Dynein light chain offers a binder two different kinds of surface side by side. One is the edge of a β-strand, with backbone groups available for hydrogen bonding. The other is a helix rich in glutamate, and nonpolar side chains lie between the two. The binder here is a nanobody, and the chemical problem is to fit this mixed surface. All complex structures and all effects on binding described here are computed, not measured.

Target sequence: MAEDLKVVIKSVDMGEEMQSEAIEVTTQAVKQSVQEKDMAAHIKREFDKKYQPTWHCIVGKSFGSYVTHETKHFIYFYIGNLAVLLFKSG

Starting nanobody: QVQLQESGGGLVQAGGSLRLSCAGSGRIPDIWAVAWFRQAPGKEREFVSSIVVSEGLLVYRDSVKGRFTIARDNAANAVYLQMNSLKPEDTAVYYCAARDRATKKWYWGQGTQVTVSS

This is the structural model for those sequences.
Amino acid sequence: MAEDLKVVIKSVDMGEEMQSEAIEVTTQAVKQSVQEKDMAAHIKREFDKKYQPTWHCIVGKSFGSYVTHETKHFIYFYIGNLAVLLFKSG
Amino acid sequence: QVQLQESGGGLVQAGGSLRLSCAGSGRIPDIWAVAWFRQAPGKEREFVSSIVVSEGLLVYRDSVKGRFTIARDNAANAVYLQMNSLKPEDTAVYYCAARDRATKKWYWGQGTQVTVSS
Repeated sequence: MAEDLKVVIKSVDMGEEMQSEAIEVTTQAVKQSVQEKDMAAHIKREFDKKYQPTWHCIVGKSFGSYVTHETKHFIYFYIGNLAVLLFKSG
Repeated sequence: QVQLQESGGGLVQAGGSLRLSCAGSGRIPDIWAVAWFRQAPGKEREFVSSIVVSEGLLVYRDSVKGRFTIARDNAANAVYLQMNSLKPEDTAVYYCAARDRATKKWYWGQGTQVTVSS
């Protein structure tokens, strides 16, 4: 039996509706994509469409980051062993 | 009219445990997720944990991972938050919320007070 995926929200500056959408869109991206870059593209495009440009997304198992984001437009979380950074800047 | 009712809050000493329950009245025909949020005095409401019903996906904020467990009881039509190893920092009003998949709106409960004394 497949285990339930677990999400751990590491850092967030984002409203409740948008947080939930981030998790929902990411779940779909993980189901539909094999490569991390394709997951990132899916998430970024959905967020640009729903919440206006410009969003940036990084998906990977291990990475450092240092970014500037618009207030209330930042989330960093794990889904399983993948880290997801999603934020709006620009 | 959908209504959510939290229960199980109270006063507990640090290191103790509480189990919060969220029961729904009325009908939410297509629930995407049930979540717990909390709000401490003078702070903004923050996410604690959720279960994405259709996916069986469990979501935790990092500060409660390993101490809190969210679970769904379909027979009781309820969602529970088991809170162990409670800390004074967990003191807050805890709110249950359910998200409708179709409308993407959250329905909120009235909250239950959790107070953790040191």

Residues are numbered sequentially along each chain, not by an antibody scheme. In the starting model, binder L58, Y60 and D62 pair with the target strand through backbone hydrogen bonds, while R99 and K104 of CDR3 face the helix.

The first variant carries W106R in CDR3, where the binder's tryptophan only grazes target E16, E17 and S20. In the model, this mutation appears to impair binding, so the starting design stays. The arginine forms a salt bridge with target E17 and a hydrogen bond to S20, but binder R99 stops packing against S20. A further positive charge may disturb a loop that already has several, or the aromatic ring may help to support it.

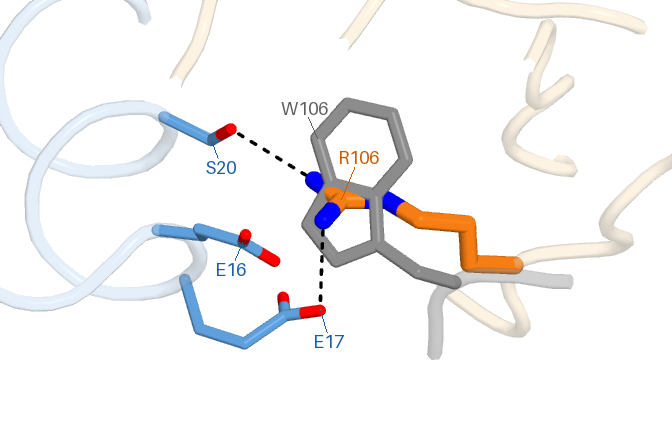
W106R is shown near target E16, E17 and S20, with the old side chain in gray, the new one in orange and target residues in blue. Here and below, any dashes link polar atoms that lie close in one sampled model; the text counts only contacts that most of the models share.

G56R places arginine at a CDR2 glycine that has no stable contact with the target. Taken on its own, it is predicted to favor binding, and this variant becomes the best design so far. R56 lies against target D4 and forms a salt bridge with it, while its backbone hydrogen-bonds to target L5. Binder R99 and W106 also pick up target E17, so the gain could come from the charge pair, the longer strand pairing or these more distant adjustments.

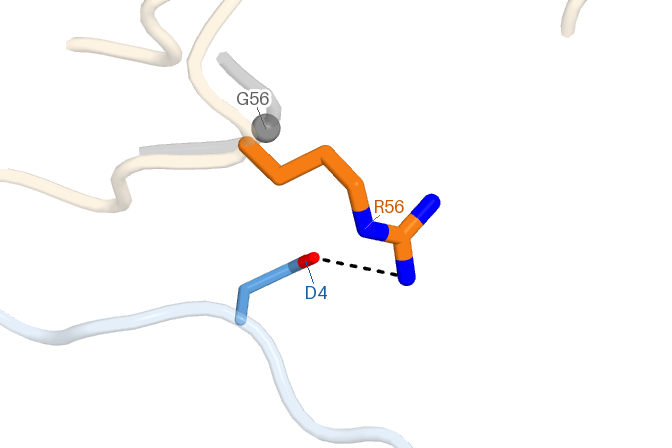
G56R is shown beside target D4.

The next variant combines I31T, at a CDR1 position without steady target contact, with R56G, which removes the arginine paired with target D4. With both mutations made, the nanobody is expected to bind better, and both are carried forward. T31 makes no steady contact either, and G56 keeps the backbone bond to target L5, which therefore does not need arginine. The best design so far now differs from the start only by I31T. The threonine may act indirectly through loop shape, since it has no contacts to explain the gain.

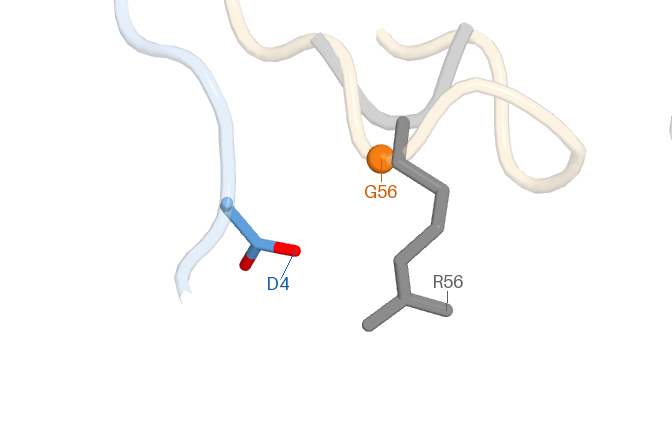
R56G is shown beside target D4.

E55Q and V59W come together in CDR2. Binder E55 forms a salt bridge with target K31, and V59 rests on target V7 and I9. Predicted affinity is far lower than for the best design so far, and the pair is dropped. The variant cannot be placed reliably on the target. Tryptophan may be too large for the valine's space, and glutamine removes a charge, but the two effects cannot be separated here.

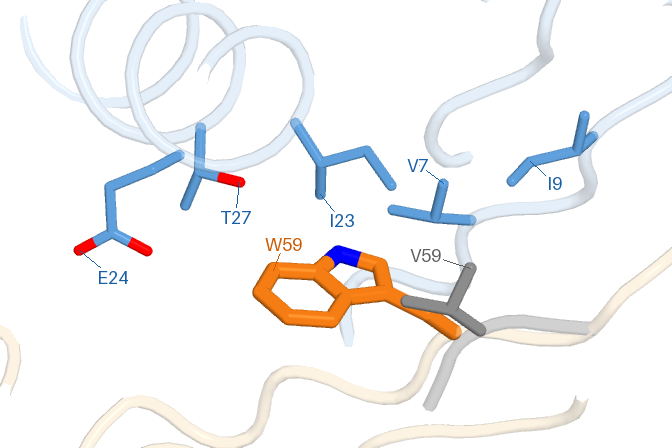
V59W is shown with target V7, I9, I23, E24 and T27.

V53W enlarges a CDR2 residue that does not consistently reach the target. As modeled, it appears to leave binding about the same, and valine is retained. The tryptophan finds no lasting partner either, although binder R101 now packs against target E24. The extra nonpolar surface probably adds little because it stays outside the interface.

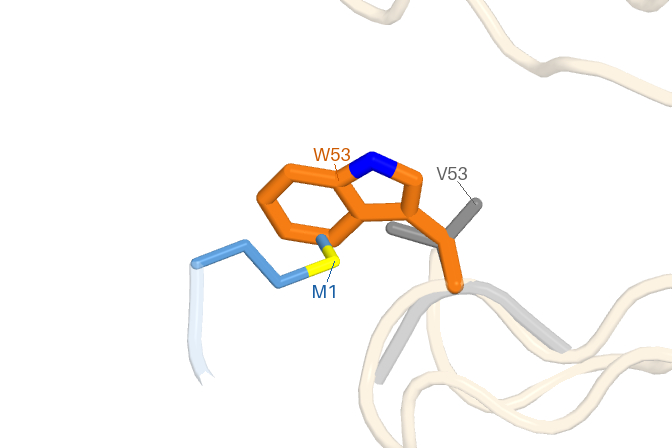
V53W is shown with target M1.

E55L removes the binder's charge opposite target K31, and the accompanying W106Y replaces a tryptophan that now hydrogen-bonds to target E17. Together they appear neutral for predicted binding, and neither is kept. L55 only brushes K31, Y106 sits loosely by the helix, and binder R99 loses its salt bridge to E17. New packing of binder V59 on target I23 and of binder R101 on target E24 may offset these losses, or the lost contacts may be worth little.

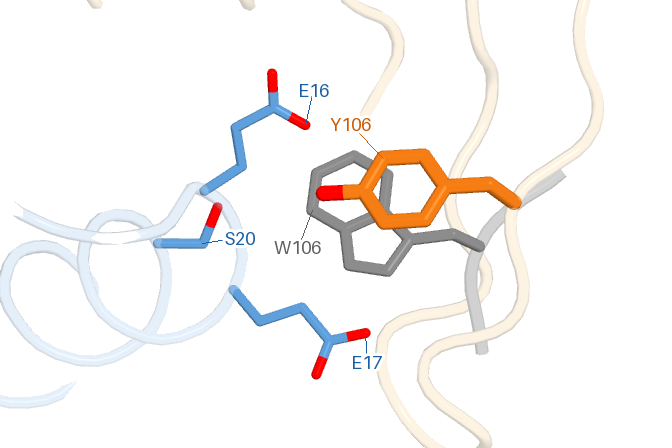
W106Y is shown with target E16, E17 and S20.

E55D shortens the binder side chain that pairs with target K31 while preserving its charge. With this mutation the nanobody is predicted to bind about equally well, so E55 stays. Aspartate still makes the salt bridge, which suggests that the flexible lysine can accommodate either length.

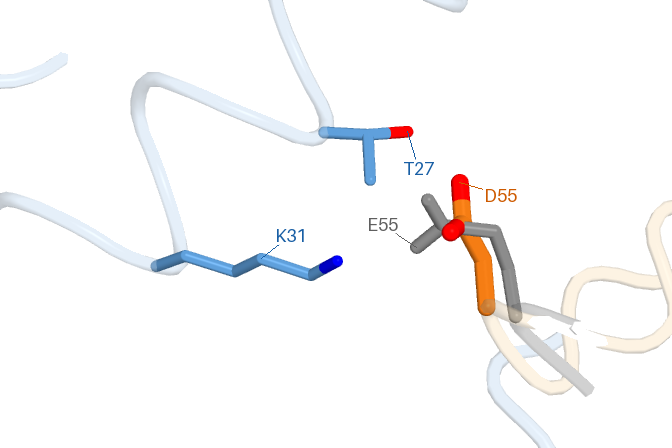
E55D is shown near target T27 and K31.

L58P alters a CDR2 residue that packs against target D4 and K6 and forms backbone hydrogen bonds with target L5 and V7. Computed affinity falls far below that of the best design so far, and leucine is kept. Proline holds on to K6 and V7 but loses D4 and the bond to L5. Binder G56 also loses its bond to L5, and the links from binder E55 and W106 to the target disappear. Proline has no amide hydrogen to donate and restricts the backbone, so it probably unzips this end of the strand pairing.

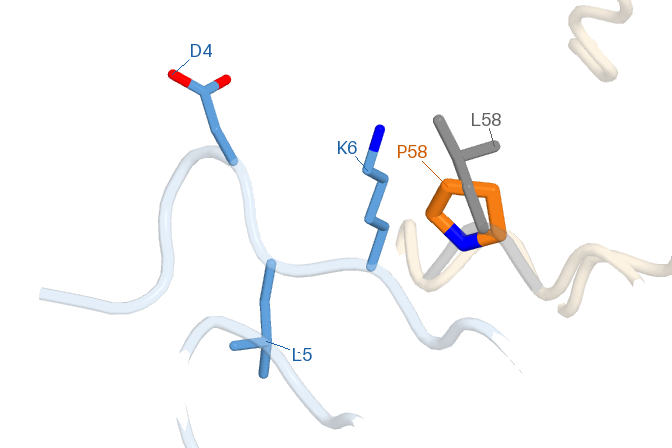
L58P is shown with target D4, L5 and K6.

A33E introduces a carboxylate in CDR1, where alanine has no regular contact with the target. The modeled mutation appears to enhance binding, and it joins I31T in the best design so far. E33 hydrogen-bonds to target S20, and binder V59 gains packing against target I23. Although the helix is acidic overall, glutamate seems to have the reach to use a serine hydroxyl within it, which alanine cannot do.

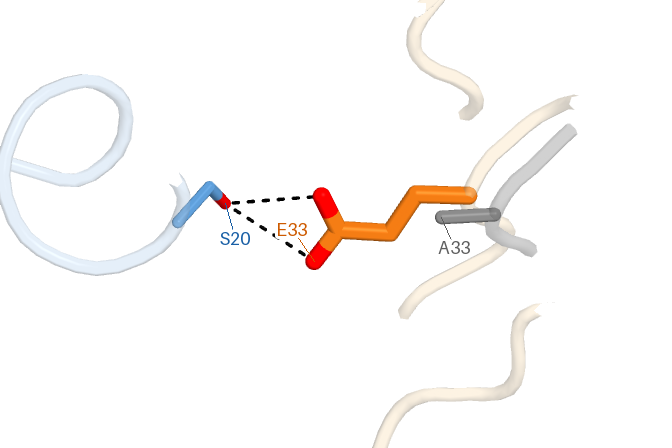
A33E is shown beside target S20.

R99L replaces the CDR3 arginine that lies against target S20 and forms salt bridges with target E17, E21 and E24. By itself, this mutation is predicted to disfavor binding strongly, and it is discarded. Leucine retains only a glancing contact with S20, and binder W106 loses its hydrogen bond to E17. The likely cause is that a shorter, nonpolar side chain cannot balance the cluster of negative charges.

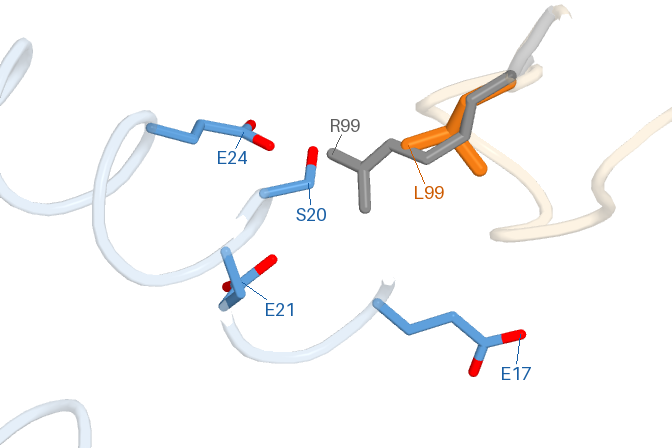
R99L is shown with target E17, S20, E21 and E24.

V59M lengthens the binder side chain that sits among target V7, I9 and I23. With methionine there, the nanobody is expected to bind worse, so valine stays. M59 touches V7 and I23 but no longer I9, and binder L57 loses its own contact with I23. Nonpolar character alone seems insufficient here, and the compact, branched shape of valine probably fits better.

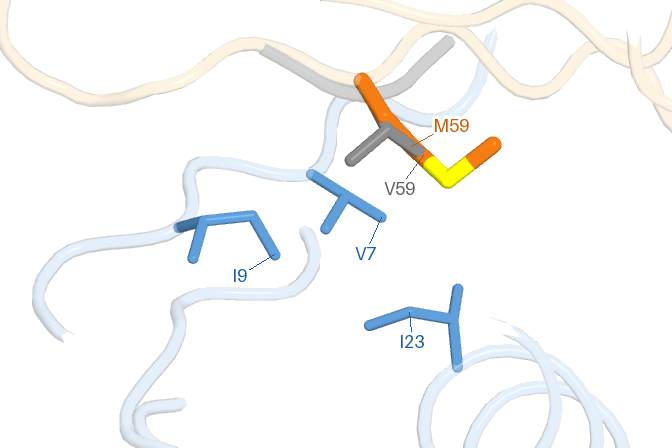
V59M is shown among target V7, I9 and I23.

R101T removes another CDR3 arginine, which in the best design so far forms a salt bridge with target E24. Predicted affinity is similar, and the mutation is not adopted. Threonine makes no steady contact, so the bridge is lost at little apparent cost. Binder R99 also pairs with E24, which may make R101 redundant.

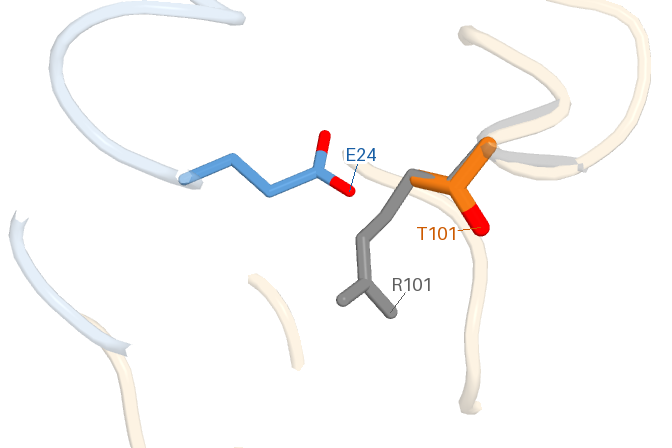
R101T is shown near target E24.

E33Y and G56N change the binder residue that hydrogen-bonds to target S20 and the one whose backbone pairs with target L5. In the model this combination appears to impair binding severely, and it is set aside. N56 keeps the backbone bond and touches target D4. Y33 packs against S20 without the hydrogen bond, while binder R99 trades its packing on S20 for a hydrogen bond and loses target E24. The tyrosine may crowd R99, but neither mutation is tested alone.

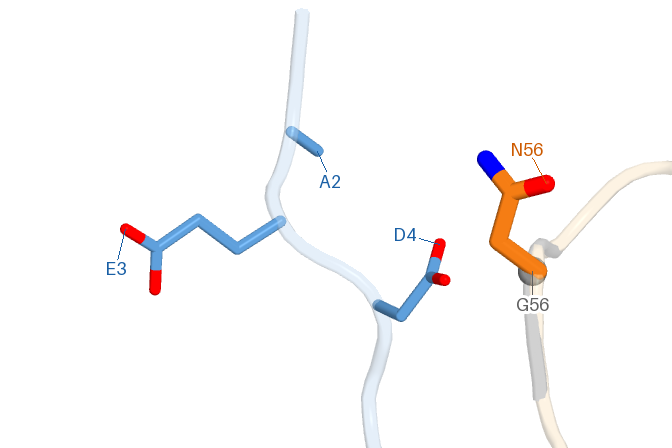
G56N is shown with target A2, E3 and D4.

G56R and W106Y are next combined, replacing the glycine paired with target L5 and the tryptophan bonded to target E17. Taken together, they are computed to be roughly neutral, and the best design so far is unchanged. R56 keeps the backbone bond but now rests on target A2, without its earlier salt bridge to D4. Y106 packs against E17 and hydrogen-bonds to target S20, while binder R99 loses E17. The earlier benefit of G56R may depend on the surrounding sequence, or W106Y may cancel it.

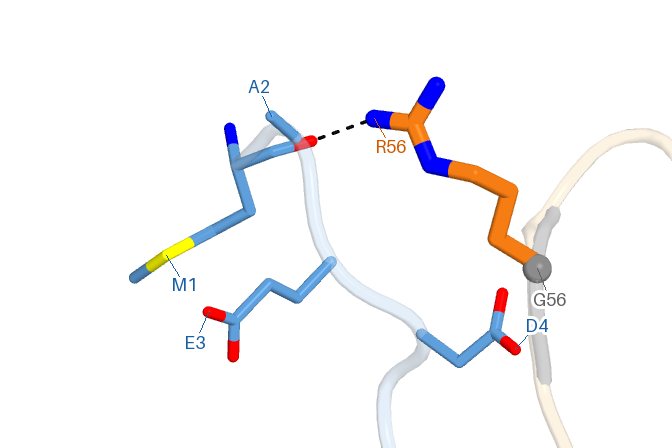
G56R is shown with target M1, A2, E3 and D4.

L57F puts an aromatic ring where a CDR2 leucine nestles against target L5 and I23. With this change the nanobody is predicted to bind far worse, and leucine remains. Phenylalanine keeps both contacts and adds target V7, so the contacts do not explain the loss. One possibility is that the larger, rigid ring strains the fit next to the paired strands.

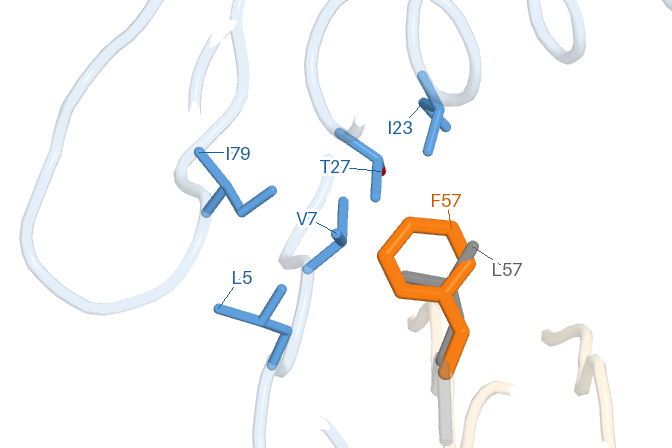
L57F is shown with target L5, V7, I23, T27 and I79.

V59Y again replaces the binder valine that contacts target V7, I9 and I23. Modeled affinity is far lower than for the best design so far, and the variant is rejected. No reliable binding arrangement emerges. Together with the methionine and tryptophan variants, this suggests a tight space that does not accept side chains much larger than valine.

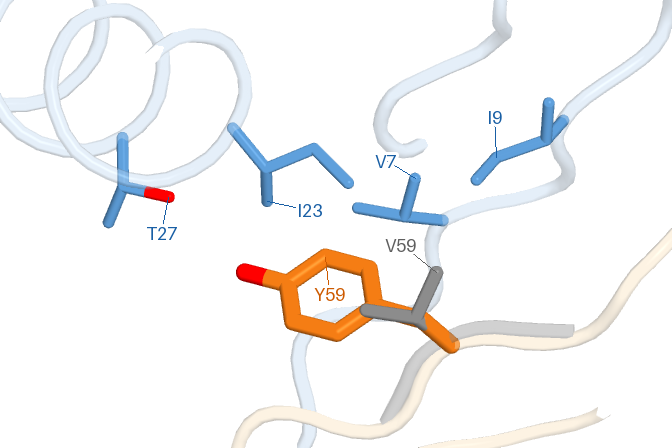
V59Y is laid onto the earlier design's pose and shown with target V7, I9, I23 and T27.

G56Y and R99S replace the glycine paired with target L5 and the arginine that bridges target E17, E21 and E24. When modeled, the pair appears to weaken binding greatly, and neither mutation is kept. The complex is too uncertain for its contacts to be read. Losing the arginine's charge is a plausible cause, given R99L, but the tyrosine may also contribute.

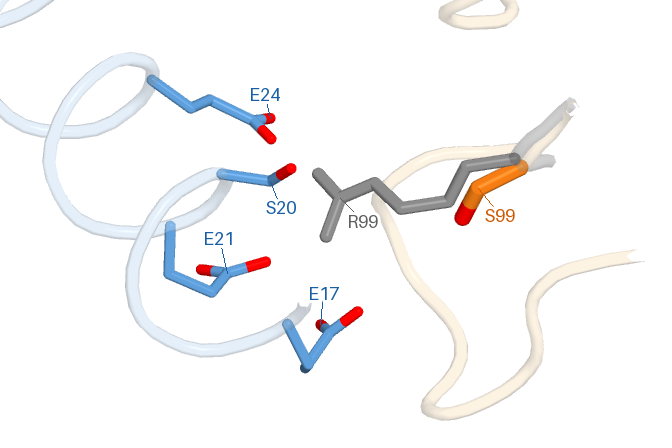
R99S is laid onto the earlier design's pose and shown with target E17, S20, E21 and E24.

E33S and W106Y change the binder side chains that hydrogen-bond to target S20 and E17, respectively. Jointly they are predicted to disfavor binding, so E33 and W106 stay. S33 makes no stable contact, Y106 takes up a hydrogen bond to S20, and binder R99 loses its salt bridge to target E24. Because the other pairs containing W106Y are about neutral, the shorter side chain at position 33 is the likelier cause, though this variant does not isolate it.

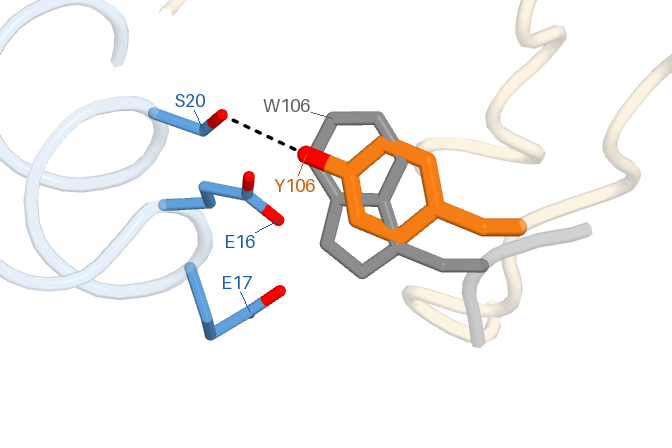
W106Y is shown near target E16, E17 and S20.

The best design overall carries I31T and A33E. It is predicted to bind far better than the starting nanobody, and its interface is modeled with confidence.

Final nanobody: QVQLQESGGGLVQAGGSLRLSCAGSGRIPDTWEVAWFRQAPGKEREFVSSIVVSEGLLVYRDSVKGRFTIARDNAANAVYLQMNSLKPEDTAVYYCAARDRATKKWYWGQGTQVTVSS

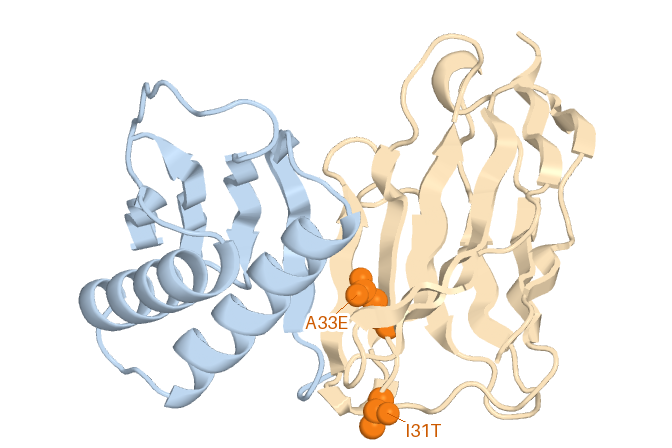
The whole final complex is shown with the target in pale blue, the binder in pale orange and the side chains introduced by I31T and A33E as orange spheres.

The predictions favor a binder that pairs its backbone with target L5, V7 and I9, here through G56, L58, Y60 and D62. Beside that pairing they favor modestly sized aliphatic side chains, with leucine at binder position 57 and valine at 59, both reaching target I23. Proline at 58, phenylalanine at 57 and longer or aromatic residues at 59 are best avoided. The framework adds salt bridges from binder R45 to target E16 and from binder D62 to target K10, along with packing by binder F37, F47 and K65, although no variant tests these.

Against the acidic helix, the predictions favor arginine at binder position 99, where it reaches target E17, E21 and E24, and glutamate at 33, where it reaches target S20. They also prefer threonine to isoleucine at 31, for reasons the contacts leave open. Placement appears to matter more than charge alone: the salt bridges from binder E55 and R101 seem dispensable, and position 106 is better left aromatic than changed to arginine.